Side-chain edits to a minibinder against bacterial phospholipase D

The starting design is a 65-residue minibinder of five helices, modelled against a bacterial phospholipase D. All structures and outcomes here come from computation, and none has been confirmed by experiment.

Target sequence: MKKYVLLTLTLIAGAVAANPVTAAGNVQAQTATEVKTGFSPGGTALNLVLDSIDHAQHEILVAAYSLTSRPVAGALRAAKKRGVSVVVVADRKANDNRYTEVNFLANNRVAVRINDNYEAMHDKFMVFDRRAVLTGSFNFSASADSRNAENVVLISGAPAVTEAYVNEFSRLWGEGKDVAPRY

Starting binder sequence: DDDDIDAYIESLVSSEEFKEFLKKIDEKEFLKNSSKEARDLFFKLLSHPKFASAFFDFRYERQKQ

Here is the predicted structure of the unmutated complex.
Amino acid sequence: MKKYVLLTLTLIAGAVAANPVTAAGNVQAQTATEVKTGFSPGGTALNLVLDSIDHAQHEILVAAYSLTSRPVAGALRAAKKRGVSVVVVADRKANDNRYTEVNFLANNRVAVRINDNYEAMHDKFMVFDRRAVLTGSFNFSASADSRNAENVVLISGAPAVTEAYVNEFSRLWGEGKDVAPRY
Amino acid sequence: DDDDIDAYIESLVSSEEFKEFLKKIDEKEFLKNSSKEARDLFFKLLSHPKFASAFFDFRYERQKQ
């Protein structure tokens, strides 16, 4: 156990401490900033959310008000099953009901917190792979798809935007309380 | 046996070595310059709830400073 802890940290620390000069010689293709949109009604908002989750390779950060959508929760679970890191902070009052998917996600080994420090933690954003941000009016709920007018935007390849949303996610997370699995 | 992974993660996030690692990591440089294997290991660890919890708590504390 302890030998693997030291080995793990040494491998990661060694990569971080690697020769900075090689960064100048290791040129990677830079994608342009891209923006996609989706709307409710009509299904294009939900489809953009689900498609973005399905294509995530490494990490999904979720800040949610209402998190009651079975399709969204199912997609997040499927991403977790693929080995994608899924980390969720959600509002308390909007998820204090039998329809919440918060406990389902926690039971499926997703890191989940509740943030109860605001009248409403009214966020509705996701960050994918430290590269793309999805935001808008769309609560992750059935009504956002079927009964409401909603908008979403997915902004890819904008590092300053992504950094800002990762920082805000971390702030909301740090204020939250863990949701333990309830089997 | 992967059933011990939770115990491993608990040991890792409790260690002084982990705290020193978090103080020294620069995420931007790490994601930019690290090998695929190191990034894969980092995100695999981040997929565990206790590791994610500790990592984002530390990140928040750095933001405050």
């Amino acid at each position: 156990m302890k030998k693997y802890v030291l080995l793990t940290l040494t491998l990661i620390a060694g990569a971080v401490a690697a020769n900075p000069v090689t960064a100048a010689g290791n040129v990677q293709a830079q994608t342009a900033t891209e923006v996609k949109t989706g709307f409710s009604p009509g299904g294009t908002a939900l489809n953009l959310v689900l498609d973005s989750i399905d294509h995530a390779q490494h990490e999904i950060l979720v800040a949610a008000y209402s998190l009651t959508s079975r399709p969204v929760a199912g997609a997040l679970r499927a991403a977790k099953k693929r080995g994608v890191s899924v980390v969720v902070v959600a509002d308390r009052k909007a998820n204090d009901n039998r329809y919440t998917e918060v406990n389902f996600l926690a039971n499926n080994r997703v890191a989940v917190r509740i943030n109860d420090n605001y009248e409403a933690m009214h966020d509705k954003f996701m960050v994918f792979d430290r590269r793309a941000v999805l935001t808008g009016s769309f609560n992750f709920s059935a009504s956002a798809d079927s009964r409401n007018a909603e908008n979403v935007v997915l902004i890819s390849g904008a590092p300053a935007v992504t950094e800002a949303y990762v920082n805000e996610f971390s702030r909301l997370w740090g204020e939250g309380k863990d949701v333990a699995p309830r089997y | 046996d992967d059933d011990d992974i939770d115990a491993y993660i608990e040991s890792l996030v409790s260690s002084e070595e982990f705290k020193e690692f978090l103080k020294k990591i620069d995420e931007k440089e790490f994601l930019k310059n690290s090998s695929k294997e190191a990034r894969d290991l980092f995100f695999k660890l981040l997929s565990h709830p206790k590791f994610a919890s500790a990592f984002f708590d530390f990140r928040y504390e750095r933001q405050k400073q």

The binder's first three helices, along with Leu41 in helix 4, lie against the largely hydrophobic N-terminal helix of the target. The rest of helix 4 and helix 5 cover neighbouring strands and a helix near the target's C-terminus, where binder Phe56 sits among target Leu61, Val87, Phe169, Ser170 and Trp173. Salt bridges join binder Asp6, Glu27, Lys28 and Asp57 to target Arg109, Arg130, Glu163 and Arg113, respectively. Each round edits the binder and is compared with the parent, the best design up to that point, which is replaced only when a round improves on it.

Round 1 changes alanine 7 to tyrosine, and the modelled interface is essentially unchanged. Ala7, in helix 1, only grazes target Met1, whereas the tyrosine ring rests against it. Extra contact with the very end of the target chain appears to be worth little, and the parent stays.

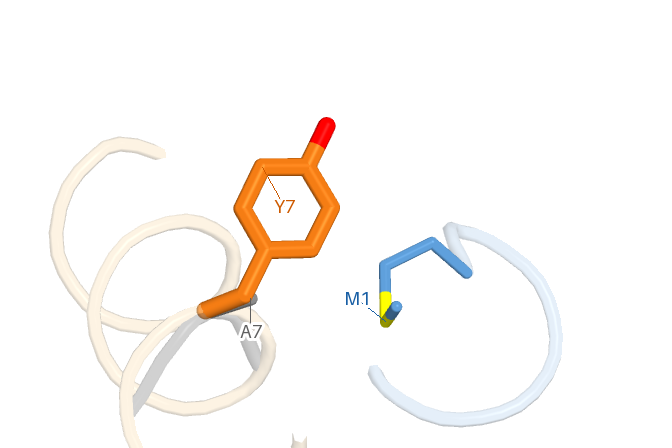
Alanine 7 to tyrosine beside target Met1, with the old side chain in gray, the new one in orange and the target in blue. Throughout, dashed lines are the polar contacts of just the one model drawn; the text goes by what most predictions agree on, which may be fewer bonds.

Round 2 changes glutamate 27 to tryptophan. The modelled interface deteriorates. In the parent, Glu27 in helix 3 forms a salt bridge with target Arg130, while the variant cannot be placed reliably on the target. Trading a complementary charge for a bulky neutral ring is a plausible cause, though there are no trustworthy new contacts to examine.

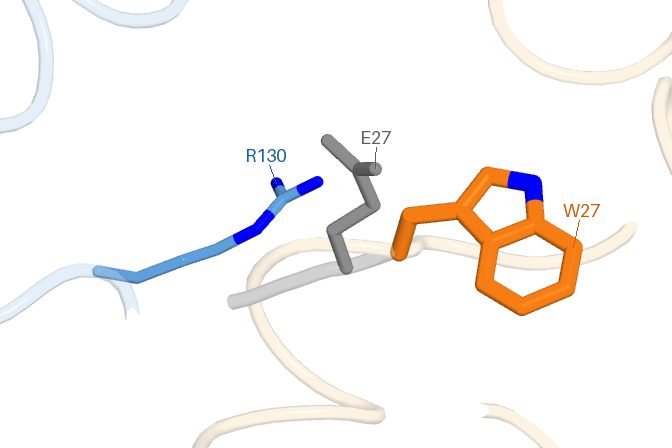
Glutamate 27 to tryptophan, shown with target Arg130.

Round 3 combines aspartate 26 to glutamate with phenylalanine 51 to leucine, and the modelled interface improves. Loop position 26 has no lasting contact with the target in either form. Phe51 in helix 5 also has none, and Leu51 merely brushes target Val5. Elsewhere, binder Tyr8 gives up its hydrogen bonds to target Tyr4 and Thr8 and lies against Lys2, while binder Ile5 meets target Met1 and binder Phe42 meets target Ile12. The benefit may be an indirect repacking against the N-terminal helix, but it cannot be assigned to either edit. Both are carried forward.

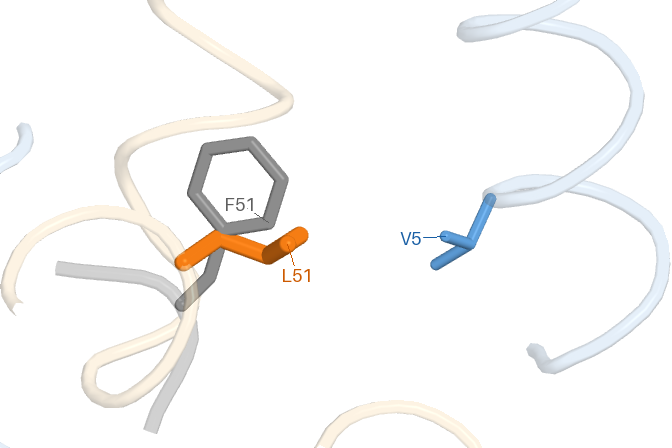
Phenylalanine 51 to leucine, shown with target Val5.

In round 4, lysine 24 to serine accompanies serine 53 to alanine. The result is an improvement in the modelled interface. Position 24, in helix 2, skims target Val16 before and after. Ala53, in helix 5, loses the serine's hydrogen bond to target Arg113 but still lies against target Trp173 and keeps the backbone hydrogen bond to it. The salt bridges of binder Glu27 and Lys28, seen in the starting design, are regained. The hydroxyl thus seems dispensable, and alanine generally suits a helix, although the separate effects are unknown. This variant becomes the parent.

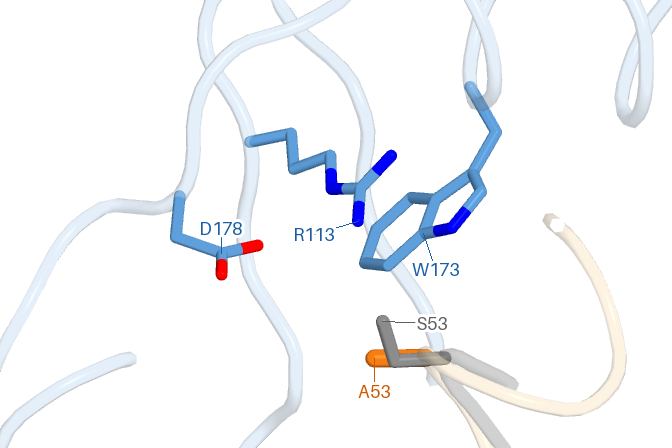
Serine 53 to alanine, shown with target Arg113, Trp173 and Asp178.

Round 5 pairs aspartate 6 to asparagine with glutamine 63 to histidine, and the modelled interface deteriorates sharply. Asp6 in helix 1 loses its salt bridge with target Arg109, which the neutral amide hardly reaches. Near the end of helix 5, Gln63 lies against target Asn167 and hydrogen-bonds to its backbone, whereas the less flexible histidine keeps only a glancing contact. Binder His48 also loses a hydrogen bond to Arg109. Any of these losses could contribute, and the pair is dropped.

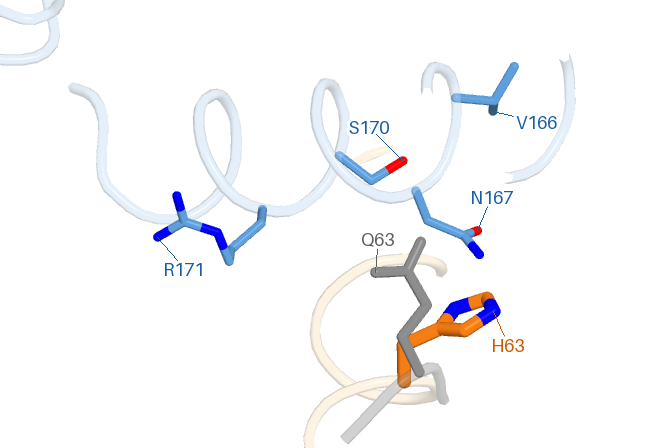
Glutamine 63 to histidine, shown with target Val166, Asn167, Ser170 and Arg171.

Round 6 tests glutamate 29 to isoleucine together with phenylalanine 30 to methionine. A large deterioration of the modelled interface follows. Phe30 covers target Ile12 and Val16, but Met30 makes no persistent contact, and it is Ile29, at a previously unengaged position, that now meets Val16. The neighbouring salt bridges from binder Glu27 and Lys28 disappear. Helix 3 seems to present a different surface, giving up its charge pairs for a new hydrophobic contact. Neither edit is kept.

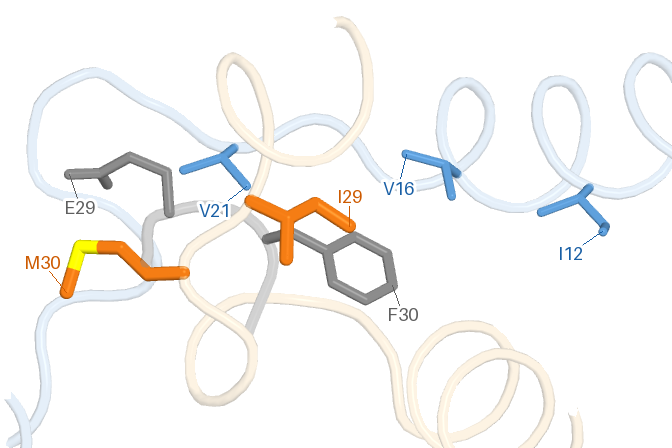
Phenylalanine 30 to methionine and glutamate 29 to isoleucine, shown with target Ile12, Val16 and Val21.

With glutamate 27 to lysine and glutamate 29 to leucine in round 7, the modelled interface deteriorates. Lys27 carries the same charge as target Arg130 and finds no partner, while Leu29 only grazes target Ile12 and Val16. Binder Lys28 again leaves target Glu163 for Val16. The charge reversal is a likely contributor, but this shift of Lys28 occurs in both variants with a hydrophobic residue at 29, so that edit may share the cost. The parent is retained.

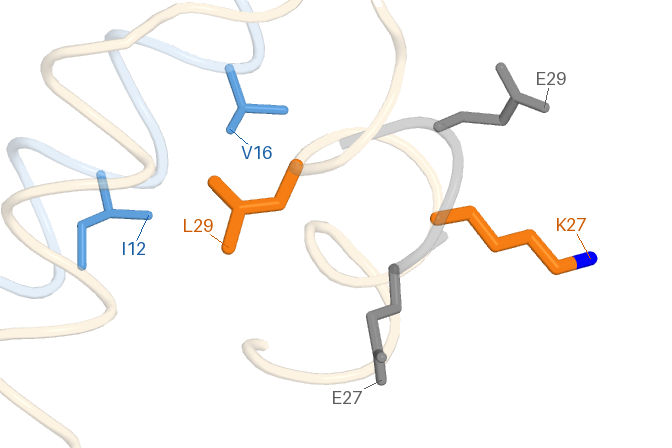
Glutamate 29 to leucine and glutamate 27 to lysine near target Ile12 and Val16, with the old binder laid onto the new pose.

Round 8 changes serine 15 to glutamate, and the modelled interface improves. Neither residue at this helix 2 position holds a contact with the target, but the binder's pose shifts. Binder Asp6 gains a salt bridge with target Lys80, and binder Leu12 and Val13 settle against target Met1 and Leu6, respectively. Binder Ile5, Tyr8 and Phe21 lose contacts along that same target helix. The effect appears indirect, and the contacts do not show how the glutamate produces it. Glu15 joins the parent.

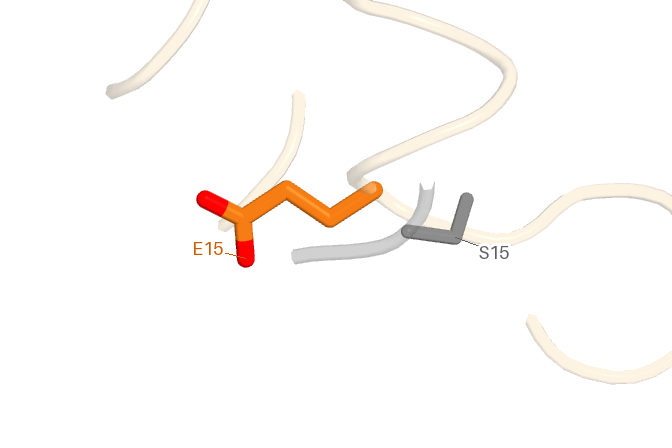
Serine 15 to glutamate, with the old binder laid onto the new pose and no target residue near enough to draw.

Round 9 makes the edits alanine 53 to arginine and arginine 59 to leucine. The modelled interface deteriorates markedly. Arg53 stays against target Trp173 and adds a salt bridge with target Asp178, but the backbone hydrogen bond to Trp173 is gone. Further along helix 5, Leu59 loses the arginine's contact with target Val166 and its hydrogen bond to Asn167, and only skims Arg130 and Ser170. The salt bridge from binder Glu27 also breaks. Adding a charge pair and removing the like-charge approach of Arg59 to target Arg130 apparently cannot offset these losses, and both edits are discarded.

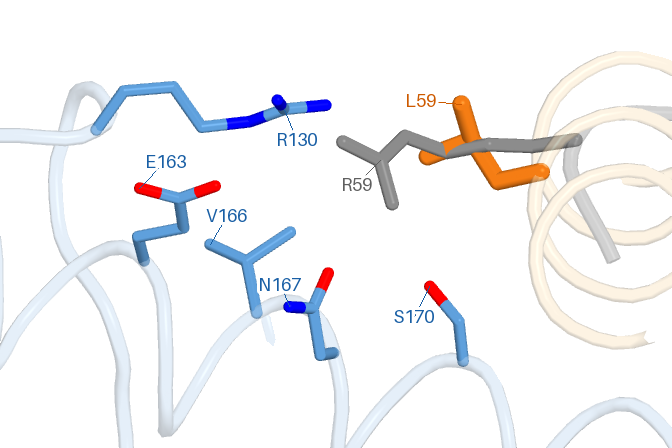
Arginine 59 to leucine, shown with target Arg130, Glu163, Val166, Asn167 and Ser170.

Round 10, leucine 46 to arginine, leaves the modelled interface about level. Both residues at this helix 4 position make a backbone hydrogen bond to target Ser85. The arginine adds a salt bridge with target Glu59 but also brings positive charge close to target Arg130. Attraction and repulsion may roughly cancel, and the parent keeps its leucine.

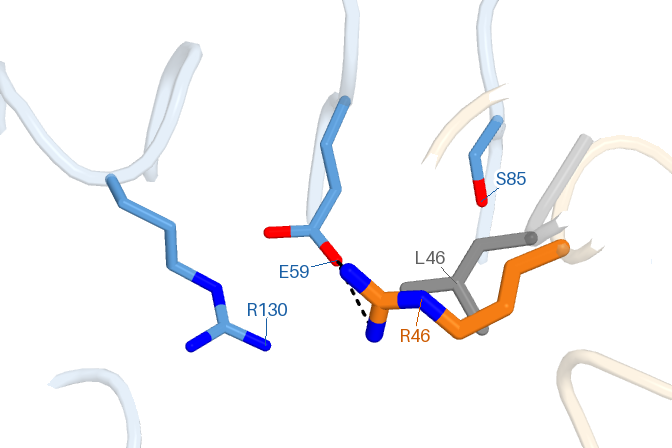
Leucine 46 to arginine, shown with target Glu59, Ser85 and Arg130.

Round 11 changes aspartate 6 to glutamine, with no appreciable change in the modelled interface. The salt bridges to target Lys80 and Arg109 give way to simple contact with Arg109. However, binder Asp2 takes over the pairing with Lys80, and binder Lys44 gains a hydrogen bond to the backbone of target Gly83, which may compensate. Asp6 is retained, but its charge is dispensable in this parent, which cautions against blaming round 5 on charge loss alone.

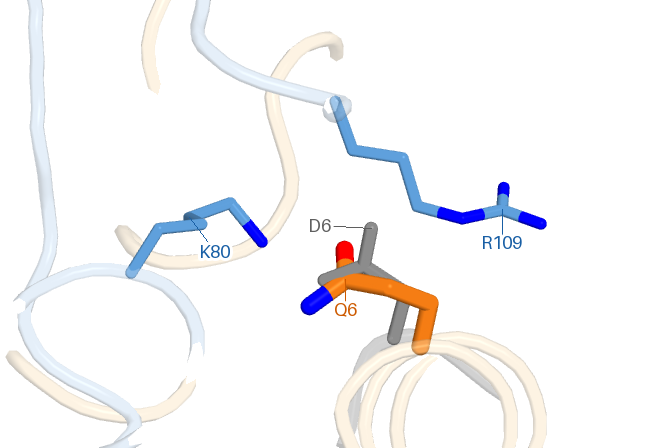
Aspartate 6 to glutamine, shown with target Lys80 and Arg109.

Round 12 brings together serine 24 to glutamate and glutamate 26 to alanine, and the modelled interface deteriorates. Ser24 has no regular target contact in the current pose, and Glu24 just reaches target Thr10. Position 26 stays out of contact throughout. These small differences do not explain the outcome, and the parent stands.

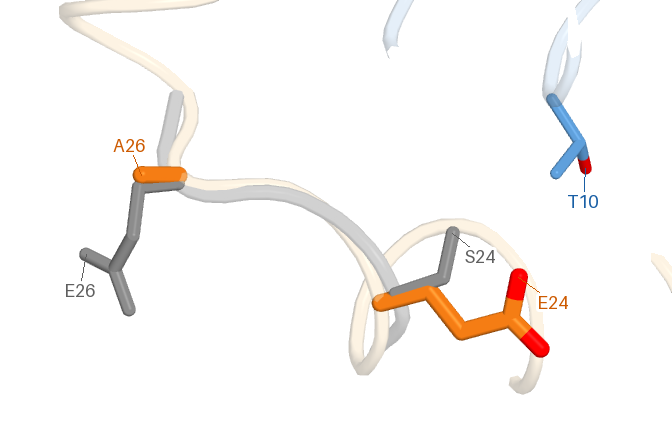
Serine 24 to glutamate and glutamate 26 to alanine, shown with target Thr10.

Round 13 changes aspartate 57 to glutamate. Here the modelled interface deteriorates. The salt bridge from this helix 5 position to target Arg113 survives, and the longer side chain also presses against the arginine. No lost contact accounts for the result. One possibility is that aspartate already spans the gap, so an extra methylene adds only crowding or flexibility. Asp57 remains.

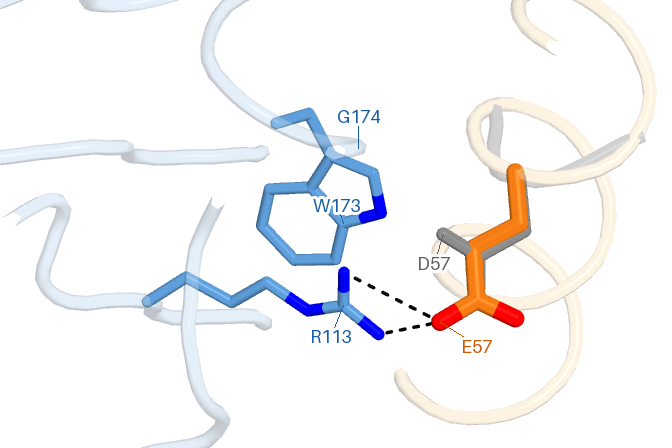
Aspartate 57 to glutamate, shown with target Arg113, Trp173 and Gly174.

After glutamate 27 to asparagine in round 14, the modelled interface deteriorates steeply. The shorter, neutral side chain loses the salt bridge with target Arg130 and forms nothing in its place, and binder Glu17 comes away from target Leu6. As a lone edit, this is the clearest evidence that Glu27 matters, probably by holding helix 3 to Arg130. The parent is unchanged.

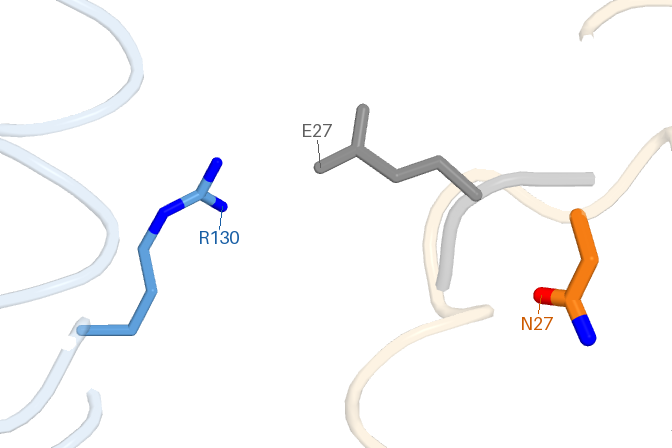
Glutamate 27 to asparagine, shown with target Arg130.

Round 15 combines valine 13 to asparagine with glutamate 27 to aspartate. The modelled interface deteriorates by a wide margin. The polar Asn13 abandons the hydrophobic contact that this loop position makes with target Leu6. Asp27 keeps the negative charge yet makes no salt bridge with target Arg130, and binder Asp6 loses its salt bridges too. Position 27 may therefore need glutamate's reach as well as its charge, although the accompanying edit prevents a firm conclusion. Neither is adopted.

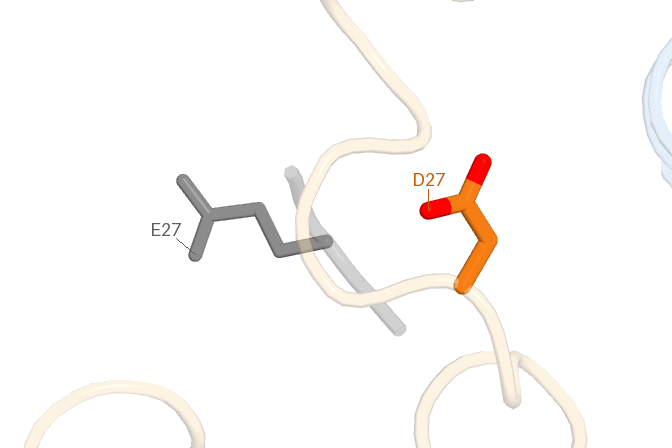
Glutamate 27 to aspartate, with the old binder laid onto the new pose and no target residue near enough to draw.

In round 16, phenylalanine 43 to glutamine is paired with arginine 59 to tyrosine, and the modelled interface deteriorates severely. In the parent, Phe43 in helix 4 lies against target His58, Glu59 and Arg130, while Arg59 engages target Val166 and Asn167. The variant has no dependable pose. Removing a broad aromatic surface or replacing a flexible polar side chain with a rigid ring could each be responsible. The parent again stands.

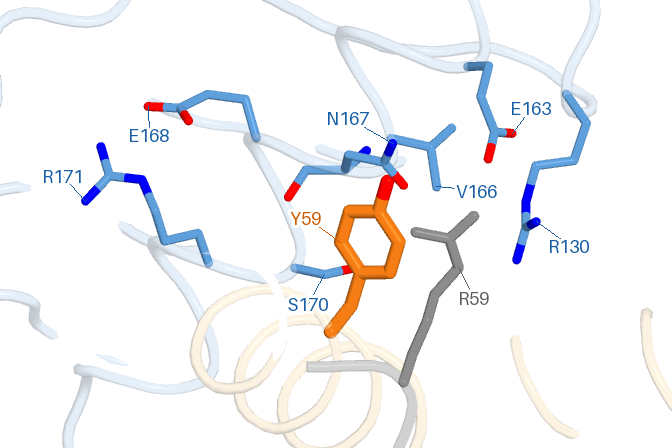
Arginine 59 to tyrosine near target Arg130, Val166, Asn167 and Ser170, with the variant laid onto the earlier design's pose.

Round 17 changes tyrosine 60 to leucine, and the modelled interface deteriorates. The tyrosine in helix 5 stretches across target Ser170, Arg171 and Gly174, whereas leucine covers only Gly174. Binder Arg59 also loses target Val166, and binder Asp6 its salt bridge with target Arg109. A broad, flat ring probably suits this helix surface better than a short branched chain, and Tyr60 is kept.

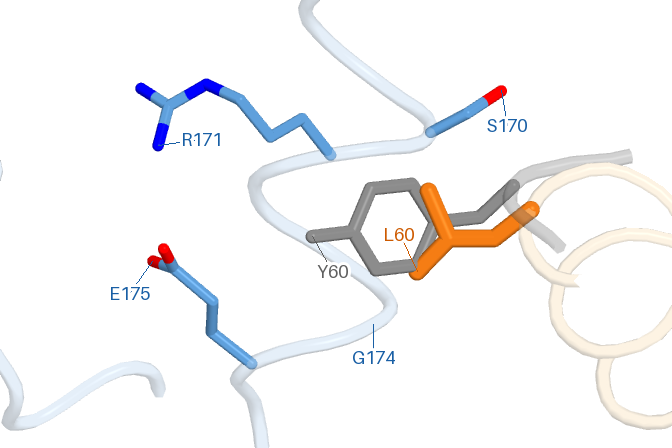
Tyrosine 60 to leucine, shown with target Ser170, Arg171, Gly174 and Glu175.

Round 18 changes leucine 41 to tyrosine. The modelled interface holds steady. Either side chain lies against target Leu9 from helix 4, while binder Phe30 gains target Ala13 and binder Leu12 loses target Met1. The site seems to accept a larger ring without rewarding it, so Leu41 stays.

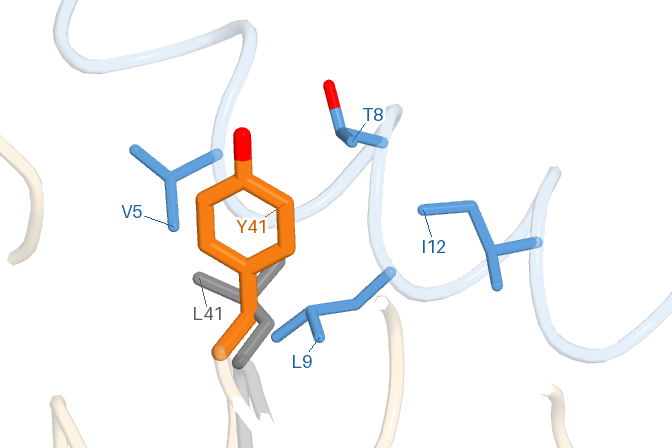
Leucine 41 to tyrosine, shown with target Val5, Thr8, Leu9 and Ile12.

The best design overall is the one from round 8. It carries serine 15 to glutamate, lysine 24 to serine, aspartate 26 to glutamate, phenylalanine 51 to leucine and serine 53 to alanine. Its interface is modelled with confidence and is predicted to be far better than that of the starting design.

Final binder sequence: DDDDIDAYIESLVSEEEFKEFLKSIEEKEFLKNSSKEARDLFFKLLSHPKLAAAFFDFRYERQKQ

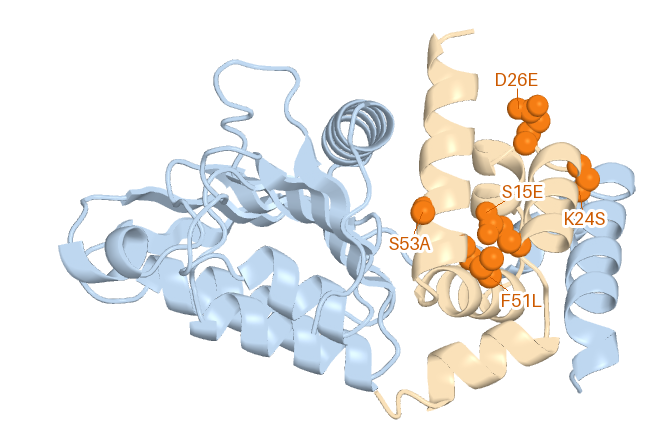
The final complex, with the target in pale blue, the binder in pale orange and the side chains that differ from the start as orange spheres.

Against this target, the predictions favor glutamate at binder position 27 to pair with target Arg130, aspartate at 57 to pair with Arg113, and tyrosine at 60 to cover Ser170, Arg171 and Gly174. Evidence from paired edits, which is less certain, supports a small residue at 53 beside target Trp173, an aromatic ring at 43, and arginine at 59 and glutamine at 63 to hydrogen-bond with target Asn167. Binder Phe56 in its largely hydrophobic pocket, and binder Leu12, Val13, Phe21, Leu41 and Leu45 along the target's N-terminal helix, supply nonpolar contact, though most of these are untested. Positions 6, 7, 41 and 46 each tolerate a substitution without gain.

The predictions disfavor replacing Glu27, lengthening Asp57, shrinking Tyr60 and, more tentatively, making position 29 hydrophobic. A new salt bridge or hydrophobic contact is not enough by itself. The favored designs retain the main charge pairs and aromatic contacts, and adjust residues at the margin of the interface or outside it, where an edit may change how the binder sits.